Mutating an antibody Fv against an acyl carrier protein

The site on this acyl carrier protein, from a bacterium of the Terrabacteria group, posed a mixed chemical problem. Nonpolar side chains lay among carboxylates, hydroxyls and amides on helices and loops, so a binder had to cover greasy patches without stranding their polar neighbours. All structures and binding effects here were predicted by a model, and none is an experimental finding.

Target sequence: MIFEKVSQMIASKFNVAADTLTPETLLKEDLNIDSLESVELIMELEETFSLSVKDQDMATLKTVGDIVNYITSHANKRA

Starting Fv: VH: EVQLQQSGAELVKPGASVKLSCTASGFTFKYYLIHWVKQRPEKGLEWIGRIFPKVGTTKYDPKFQDKATITADTSSNTAYLQLSSLTSEDTAVYYCAGSEVFFLLYWGQGTTLTVSS VL: DIQMTQSPASLSASVGETVTITCRASGNIDGGLAWYQQKQGKSPQLLVYNADVLGDGVPSRFSGSGSGTQYSLKINSLQPEDFGSYYCQHFSAYGTTFGGGTKLEIK

Co-folded model of the target and the binder:
Amino acid sequence: MIFEKVSQMIASKFNVAADTLTPETLLKEDLNIDSLESVELIMELEETFSLSVKDQDMATLKTVGDIVNYITSHANKRA
Amino acid sequence: EVQLQQSGAELVKPGASVKLSCTASGFTFKYYLIHWVKQRPEKGLEWIGRIFPKVGTTKYDPKFQDKATITADTSSNTAYLQLSSLTSEDTAVYYCAGSEVFFLLYWGQGTTLTVSS
Amino acid sequence: DIQMTQSPASLSASVGETVTITCRASGNIDGGLAWYQQKQGKSPQLLVYNADVLGDGVPSRFSGSGSGTQYSLKINSLQPEDFGSYYCQHFSAYGTTFGGGTKLEIK
């Protein structure tokens, strides 16, 4: 389950309760993840899921659900 | 394997209420967005709303805000759509659909609701 | 609130032809768009997600494209099993909207 894995990663990295996360949860506004922390999260996602996040796509990743959606379309299981 | 099994066809009178069900198997129900979609032959597909069962949060299309209530029971892996104050305009096939993402990967078989005097 | 304008509403074509169905969004949806096929009497099935990614098991004669507000589904070399209805869907964390649909009929 990609959502569960992403949620656990976010919960561990930013010390939030995983069971409060939803696809609508905003990284910045709801979780107070700043720009540097966002870059760090994206780098960990790239490593964990063996993908490369394009610079133009970074701004589109605003919610937990956006991250799950991006991974679904760009991870190695497409290859 | 992922399955969404919907309740059987309903024939109801105007003014009544009905509760349709959608039972999931083959995936972790509480982490899926479960959507409800209405289809009348003339109108195509209309999104009613969705629920995230883990937290119980819902979103609705404004057209259905006062018509539909979506709930879920994570212990039975079942989502529900309640429709109130039924009229002939509510006669349709109702689908549930779900996935971990915002597009609709898995679809139920549909439930036909007929509202007739 | 994003509205989806799908065209054409109906389309007649012969087996072997190539057809294109379009959806226009009332605002930028940043590729948050899916395409579904519905054969008569059946549930819809996912064809394309994220504008241009084929769903599992979907034949390569289907393709999606577009960005911003303009999106298309192309079906190359139509087969008999491709006739039916097609719907676009804008999806987001905050809600979703279907296009009006396109009925693809055999000529």

Numbering runs sequentially along each chain rather than by an antibody scheme. Binder residues are marked VH or VL, and unmarked residues are the target's. Each mutant was built on the parent, the best design at that point, which changed only where stated.

1. The mutant had isoleucine in place of VH Val101, glycine in place of VL Asn50 and asparagine in place of VL Tyr94. VH Val101, in CDR-H3, had rested on helical Val68 and Asn69; VL Asn50, in CDR-L2, had hydrogen-bonded to Asn69 and Ser73; and VL Tyr94, in CDR-L3, had grazed Glu24, Leu26 and Thr63. With these mutations, the binder likely ranked below the parent. No reliable pose emerged, perhaps partly because glycine left no side chain to meet the helix.

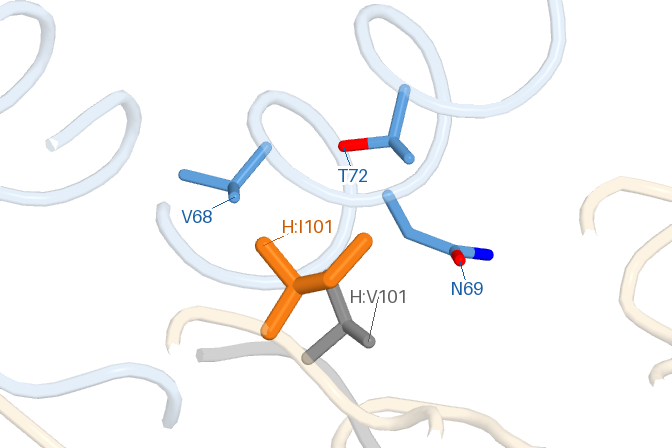
Isoleucine in place of VH Val101 near Val68, Asn69 and Thr72, with the old side chain gray, the new one orange and target residues blue. In every panel, a dashed line is a polar contact in that particular model; the description keeps to bonds found in a majority of the models.

2. Leucine went in place of VH Tyr32, threonine in place of VH Val55 and arginine in place of VH Lys59. The old residues had touched Met1 from CDR-H1, and Thr22 and Glu24 from CDR-H2, respectively. The mutant was predicted to bind less strongly than the parent. Its placement was uncertain; losing the ring against Met1 was one possible cause.

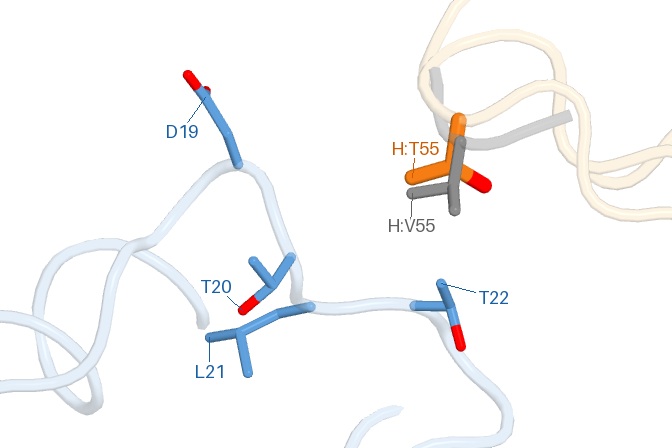
Threonine in place of VH Val55, beside Asp19, Leu21 and Thr22.

3. This mutant carried arginine in place of VH Tyr31, which had covered Phe3 and Glu4, and isoleucine in place of VH Glu100, which had touched Met1 and hydrogen-bonded to the backbone of Ile2 and Phe3. Interaction was predicted to be disfavoured. The complex was poorly defined. Backbone NH groups at the start of a helix suit a carboxylate, and isoleucine could not have accepted their hydrogen bonds.

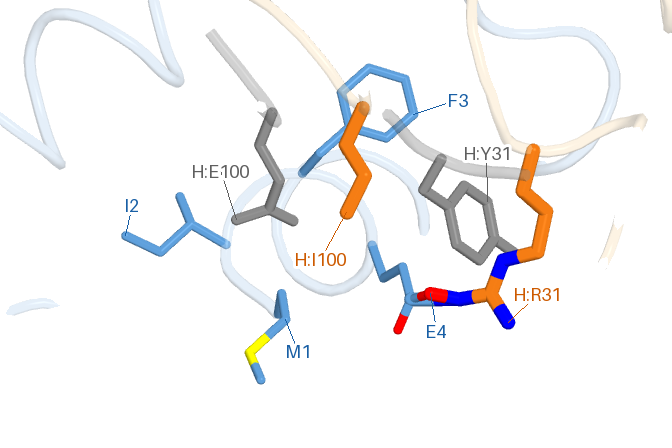
Isoleucine in place of VH Glu100 and arginine in place of VH Tyr31, with Met1 through Glu4.

4. Leucine was put in place of both VH Phe52 and VH Val101, and arginine in place of framework VL Tyr49. VH Phe52 had spanned Phe3, Thr22 and Pro23, and VH Val101 had met Val68 and Asn69. VL Tyr49 had lain against Thr72 and Ser73, hydrogen-bonding to the Thr72 backbone. The computed outcome against the parent was a loss. No dependable geometry remained, and reshaping three packing residues together may have spoiled the fit.

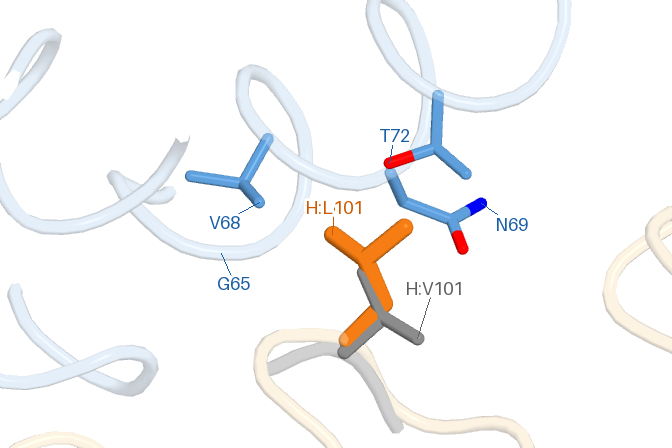
Leucine in place of VH Val101, overlaid on the parent's pose near Val68, Asn69 and Thr72.

5. Leucine in place of VH Phe52 was paired with tryptophan in place of VH Phe102. Both old rings had touched Pro23, and the second had also reached Gly65. With this pair, the binder likely ranked below the parent. The model could not place it securely. Proline packs well against aromatic faces, so leucine may have covered too little, or tryptophan may have been too bulky.

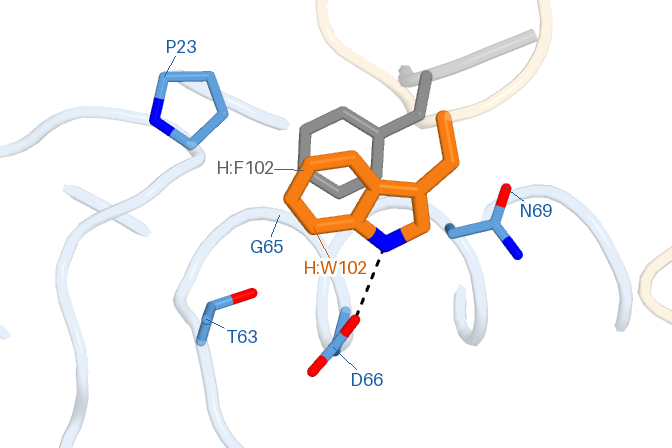
Tryptophan in place of VH Phe102, near Pro23, Gly65 and Asn69.

6. The mutations were arginine in place of VH Val55, which had contacted Thr22, and methionine in place of VH Glu100, the partner of the Ile2 and Phe3 backbone. Binding appeared weaker than the parent's in the prediction. The pose was unresolved, and methionine, though similar in length, was probably a poor substitute for a carboxylate.

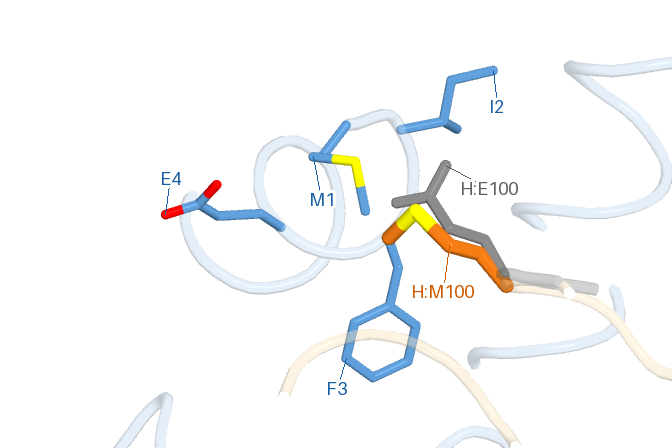
Methionine in place of VH Glu100, overlaid on the parent's pose beside Met1 through Glu4.

7. Within CDR-H2, tyrosine went in place of VH Arg50, which had formed a salt bridge with Glu24, and valine in place of VH Phe52, the ring over Phe3, Thr22 and Pro23. Interaction was expected to be disfavoured. No trustworthy complex resulted, plausibly because the same target loop lost both a countercharge and a broad packing partner.

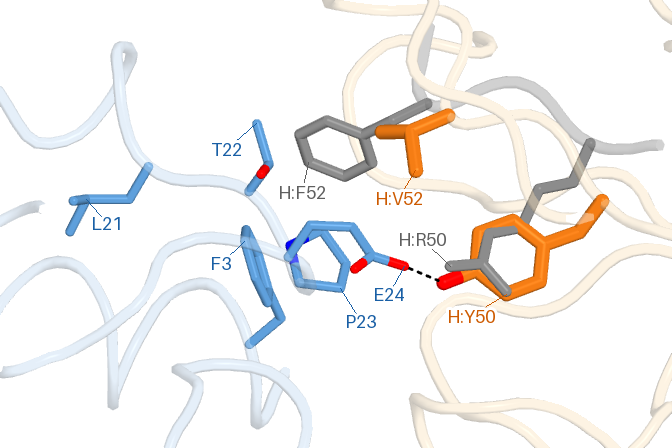
Valine in place of VH Phe52 and tyrosine in place of VH Arg50, with Phe3, Pro23 and Glu24.

8. Threonine was put in place of VH Val101, which had sat against Val68 and Asn69, and glutamine in place of VL Val53, which had skimmed Ser73. Relative to the parent, the predicted outcome was a gain. VH Thr101 touched Asn69 and hydrogen-bonded to it, while VL Gln53 still only skimmed Ser73. Adding a hydroxyl to a valine-like shape probably suited the amide, although neither mutation was tested alone. This mutant became the parent.

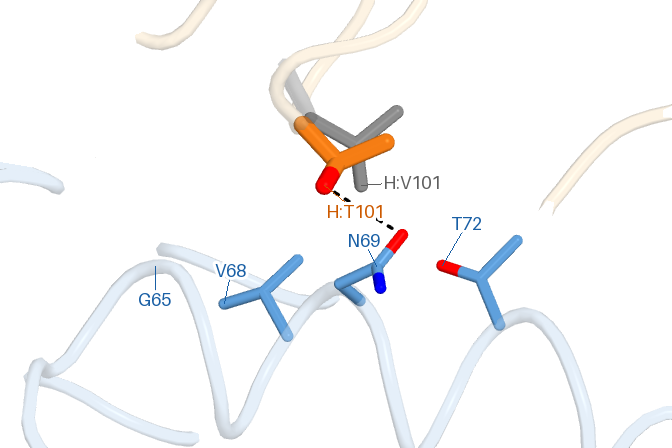
Threonine in place of VH Val101, near Val68, Asn69 and Thr72.

9. The mutant had leucine in place of VH Phe52, histidine in place of VH Glu100 and aspartate in place of VH Phe103. The first had covered Phe3, Thr22 and Pro23, the second had engaged Met1 through Phe3, and the third had brushed Asn69 and Thr72. With these mutations, the binder likely ranked far below the parent. Its position was undetermined, perhaps because two rings and the backbone-binding carboxylate went at once.

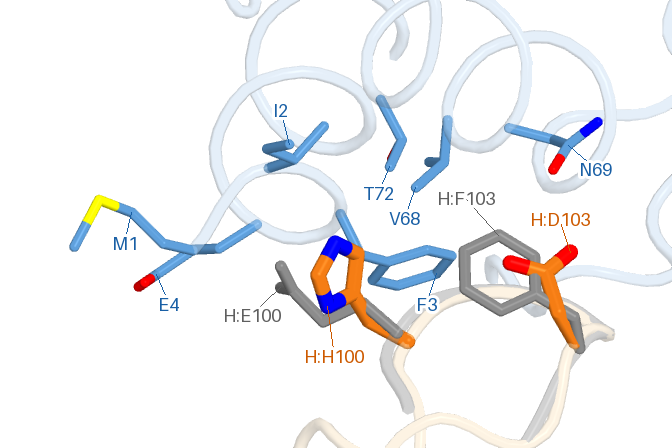
Histidine in place of VH Glu100 and aspartate in place of VH Phe103, overlaid on the parent's pose near Ile2, Phe3, Asn69 and Thr72.

10. Aspartate went in place of VH Phe52, histidine in place of VH Val55 and tyrosine in place of VH Phe102. Together the old residues had covered Phe3, Thr22, Pro23 and Gly65. The mutant was predicted to bind much less strongly than the parent. It found no convincing pose. A carboxylate facing Phe3 and Pro23 would likely have been costly to strip of water.

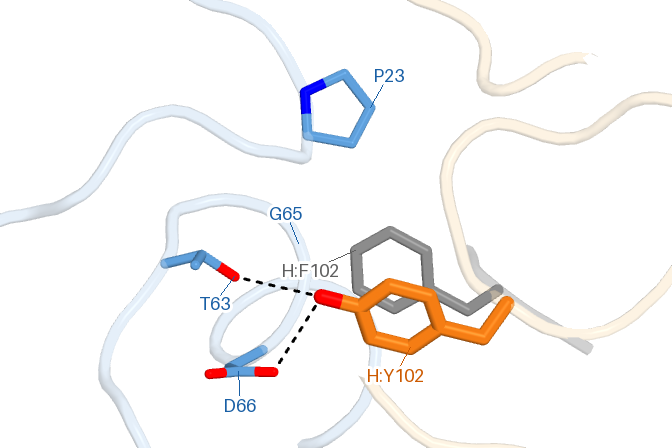
Tyrosine in place of VH Phe102, near Pro23, Gly65 and Asp66.

11. Phenylalanine was put in place of both VH Leu33 and VH Thr101, and asparagine in place of VH Lys54. These had touched Pro23, Asn69 and Asp19, respectively. Interaction was predicted to be strongly disfavoured. New contacts could not be assigned, but the rings may have crowded the interface, and the hydroxyl that bonded to Asn69 was gone.

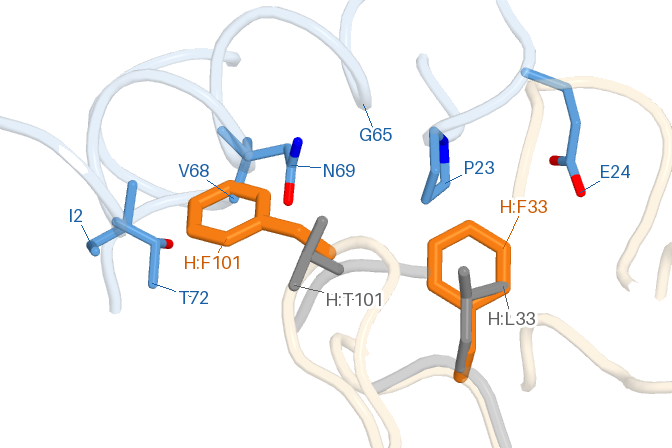
Phenylalanine in place of VH Thr101 and VH Leu33, overlaid on the parent's pose near Pro23, Val68 and Asn69.

12. This mutant carried histidine in place of VH Tyr31, valine in place of VH Thr57 and leucine in place of VL Tyr49. VH Tyr31 had covered Phe3 and Glu4, hydrogen-bonding to the latter; VH Thr57 had grazed Thr22 and Glu24; and VL Tyr49 had lain on Thr72 and Ser73. The computed outcome was a large loss against the parent. The docking was unreliable. Each mutation removed a hydroxyl near polar groups, which may have mattered.

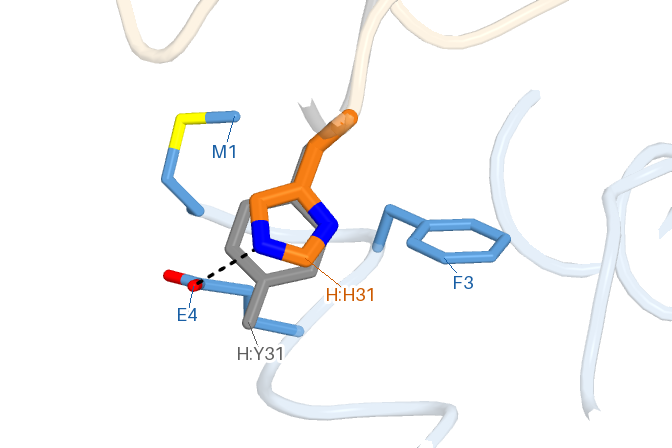
Histidine in place of VH Tyr31, with Met1, Phe3 and Glu4.

13. Arginine went in place of VL Asp30, a CDR-L1 residue without lasting target contact, and threonine in place of VL Tyr49, which had rested on Thr72 and Ser73. With this pair, the binder likely ranked alongside the parent. VL Thr49 hydrogen-bonded to Ser73, while VL Arg30 found no steady partner. VH Glu100 gained packing on Phe3, VH Thr101 bonded to the Gly65 backbone, and VL Ala93 left Glu24. The new contacts seemingly balanced those lost, and the parent was kept.

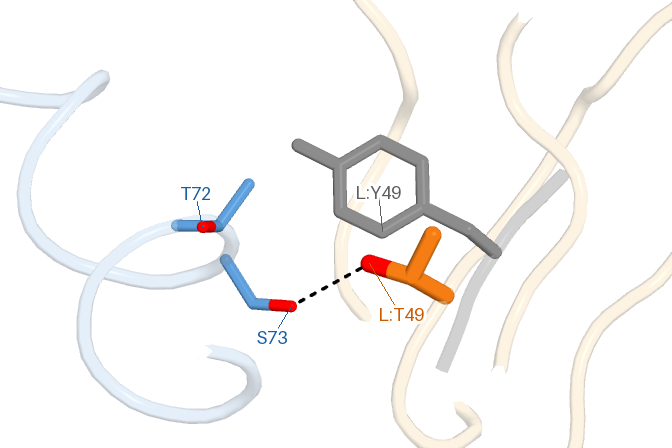
Threonine in place of VL Tyr49, beside Thr72 and Ser73.

14. The mutations were isoleucine in place of VH Tyr31, asparagine in place of VL Tyr49 and lysine in place of VL Ala93. The old residues had met Phe3 and Glu4, Thr72 and Ser73, and Glu24, respectively. Predicted binding was much weaker than the parent's. No clear pose survived. Isoleucine could not hydrogen-bond to Glu4, and lysine, despite its complementary charge, may not have fitted an alanine's space.

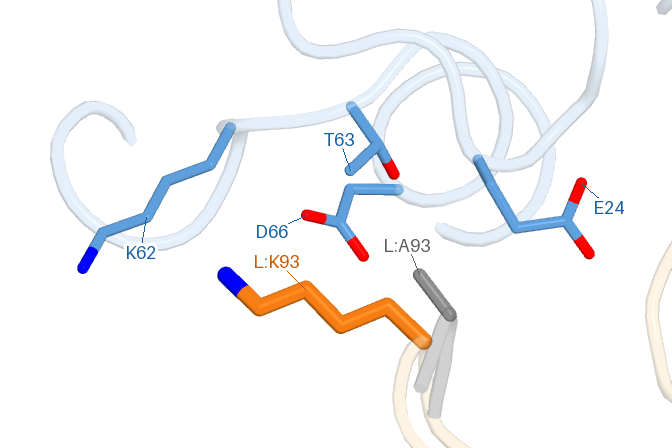
Lysine in place of VL Ala93, near Glu24, Thr63 and Asp66.

15. Valine was put in place of VH Phe52, threonine in place of VH Lys54 and isoleucine in place of VH Val55. This CDR-H2 stretch had touched Phe3, Asp19, Thr22 and Pro23. Interaction was expected to be heavily disfavoured. The arrangement was uncertain; valine probably lacked the ring's reach, and threonine offered Asp19 no countercharge.

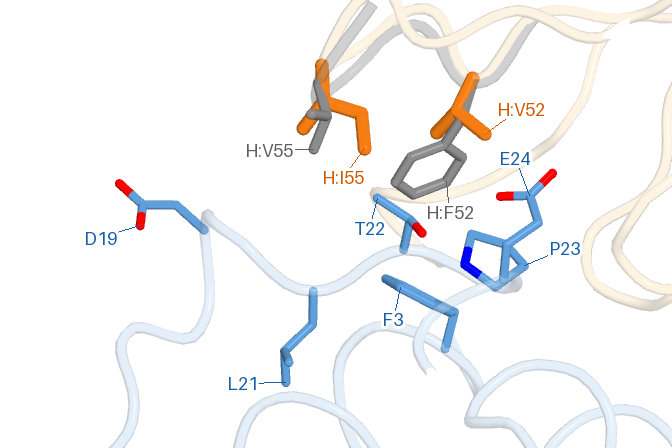
Valine in place of VH Phe52 and isoleucine in place of VH Val55, overlaid on the parent's pose near Phe3, Thr22 and Pro23.

16. Arginine in place of VL Asp30 and threonine in place of VL Tyr49 were joined by tyrosine in place of VL Asn50. The first old residue had been free, the second had touched Thr72 and Ser73, and the third had hydrogen-bonded to Asn69 and Ser73. The predicted outcome against the parent was a gain. VL Tyr50 lay across Asn69, Tyr70, Ser73 and His74, VL Thr49 bonded to Ser73, and VL Arg30 reached Thr60. VH Thr101 added contact with Thr72, and VH Phe102 met Asn69 through packing and a backbone hydrogen bond, while VL Ala93 left Glu24. Only the tyrosine distinguished this from mutant 13, so in this background its broad cover of the helix apparently outweighed asparagine's hydrogen bonds. All three mutations were carried forward.

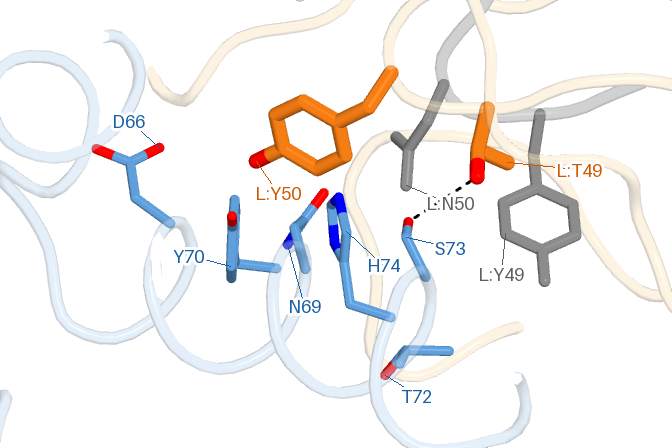
Tyrosine in place of VL Asn50 and threonine in place of VL Tyr49, with Asn69, Tyr70, Ser73 and His74.

17. Asparagine went in place of VH Val55, serine in place of VL Gly32 and aspartate in place of VL Tyr94. The valine had contacted Thr22, the glycine had lacked a steady partner, and the tyrosine had brushed Leu26. With these mutations, the binder likely ranked above the parent. VH Asn55 only grazed Thr22, VL Ser32 grazed Thr60, and VL Asp94 had no persistent contact. These marginal contacts did not explain the gain. The mutant became the parent.

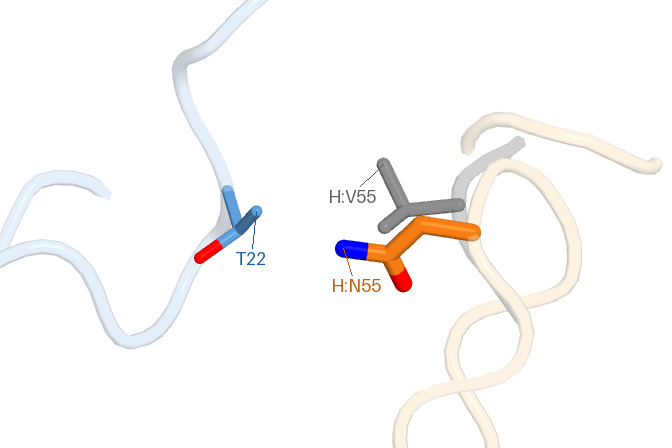
Asparagine in place of VH Val55, beside Thr22.

18. The mutant had isoleucine in place of VH Thr28, which had touched Met1, with tyrosine in place of VL Thr49 and asparagine in place of VL Tyr50, which had bonded to Ser73 and covered the surrounding helix, respectively. It was predicted to bind far less strongly than the parent. No credible pose was found. Undoing the tyrosine's packing probably contributed, but the restored VL pair had been tolerated earlier, so the isoleucine may also have hurt.

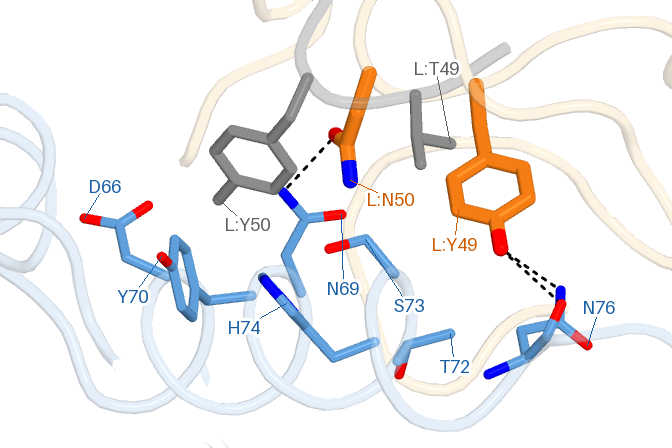
Asparagine in place of VL Tyr50 and tyrosine in place of VL Thr49, with Asn69, Tyr70, Ser73 and His74.

The best design was mutant 17, predicted to bind far better than the starting Fv, with a confidently modelled interface. It had accumulated VH Asn55 and Thr101, and VL Arg30, Ser32, Thr49, Tyr50, Gln53 and Asp94.

Final Fv: VH: EVQLQQSGAELVKPGASVKLSCTASGFTFKYYLIHWVKQRPEKGLEWIGRIFPKNGTTKYDPKFQDKATITADTSSNTAYLQLSSLTSEDTAVYYCAGSETFFLLYWGQGTTLTVSS VL: DIQMTQSPASLSASVGETVTITCRASGNIRGSLAWYQQKQGKSPQLLVTYADQLGDGVPSRFSGSGSGTQYSLKINSLQPEDFGSYYCQHFSADGTTFGGGTKLEIK

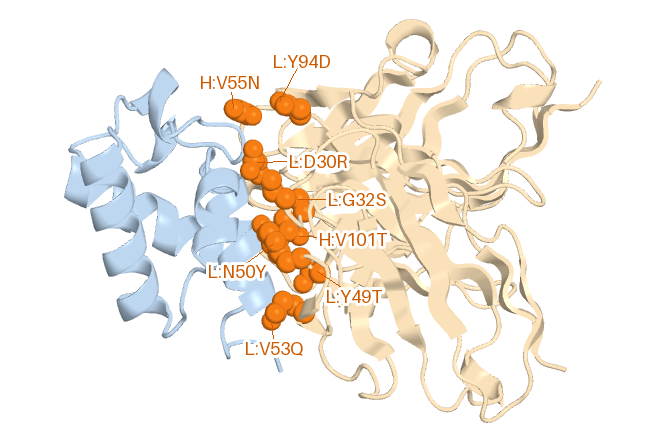
The final complex, with the target pale blue, the binder pale orange and side chains that differ from the start as orange spheres.

The predictions favoured a carboxylate at VH 100 for the Ile2 and Phe3 backbone, with VH Tyr31 and VH Tyr32 covering the N-terminus. Around Pro23 they favoured VH Leu33 and phenylalanines at VH 52 and 102, flanked by VH Arg50 and VH Lys54, which formed salt bridges with Glu24 and Asp19. The helix from Asn69 to His74 suited small hydroxyl side chains at VH 101 and VL 49, with aromatic cover from VH Phe103 and especially VL Tyr50. At the rim, VL Arg30 touched Thr60, VL Gln53 touched His74, VL Asp56 touched Arg78, and VL Asp52 paired with the target's Lys54.

The predictions argued against removing the ring at VH 52, replacing VH Tyr31 or VH Glu100, or enlarging VH 101 or 102. Those mutations always came with others, so each warning remained an inference.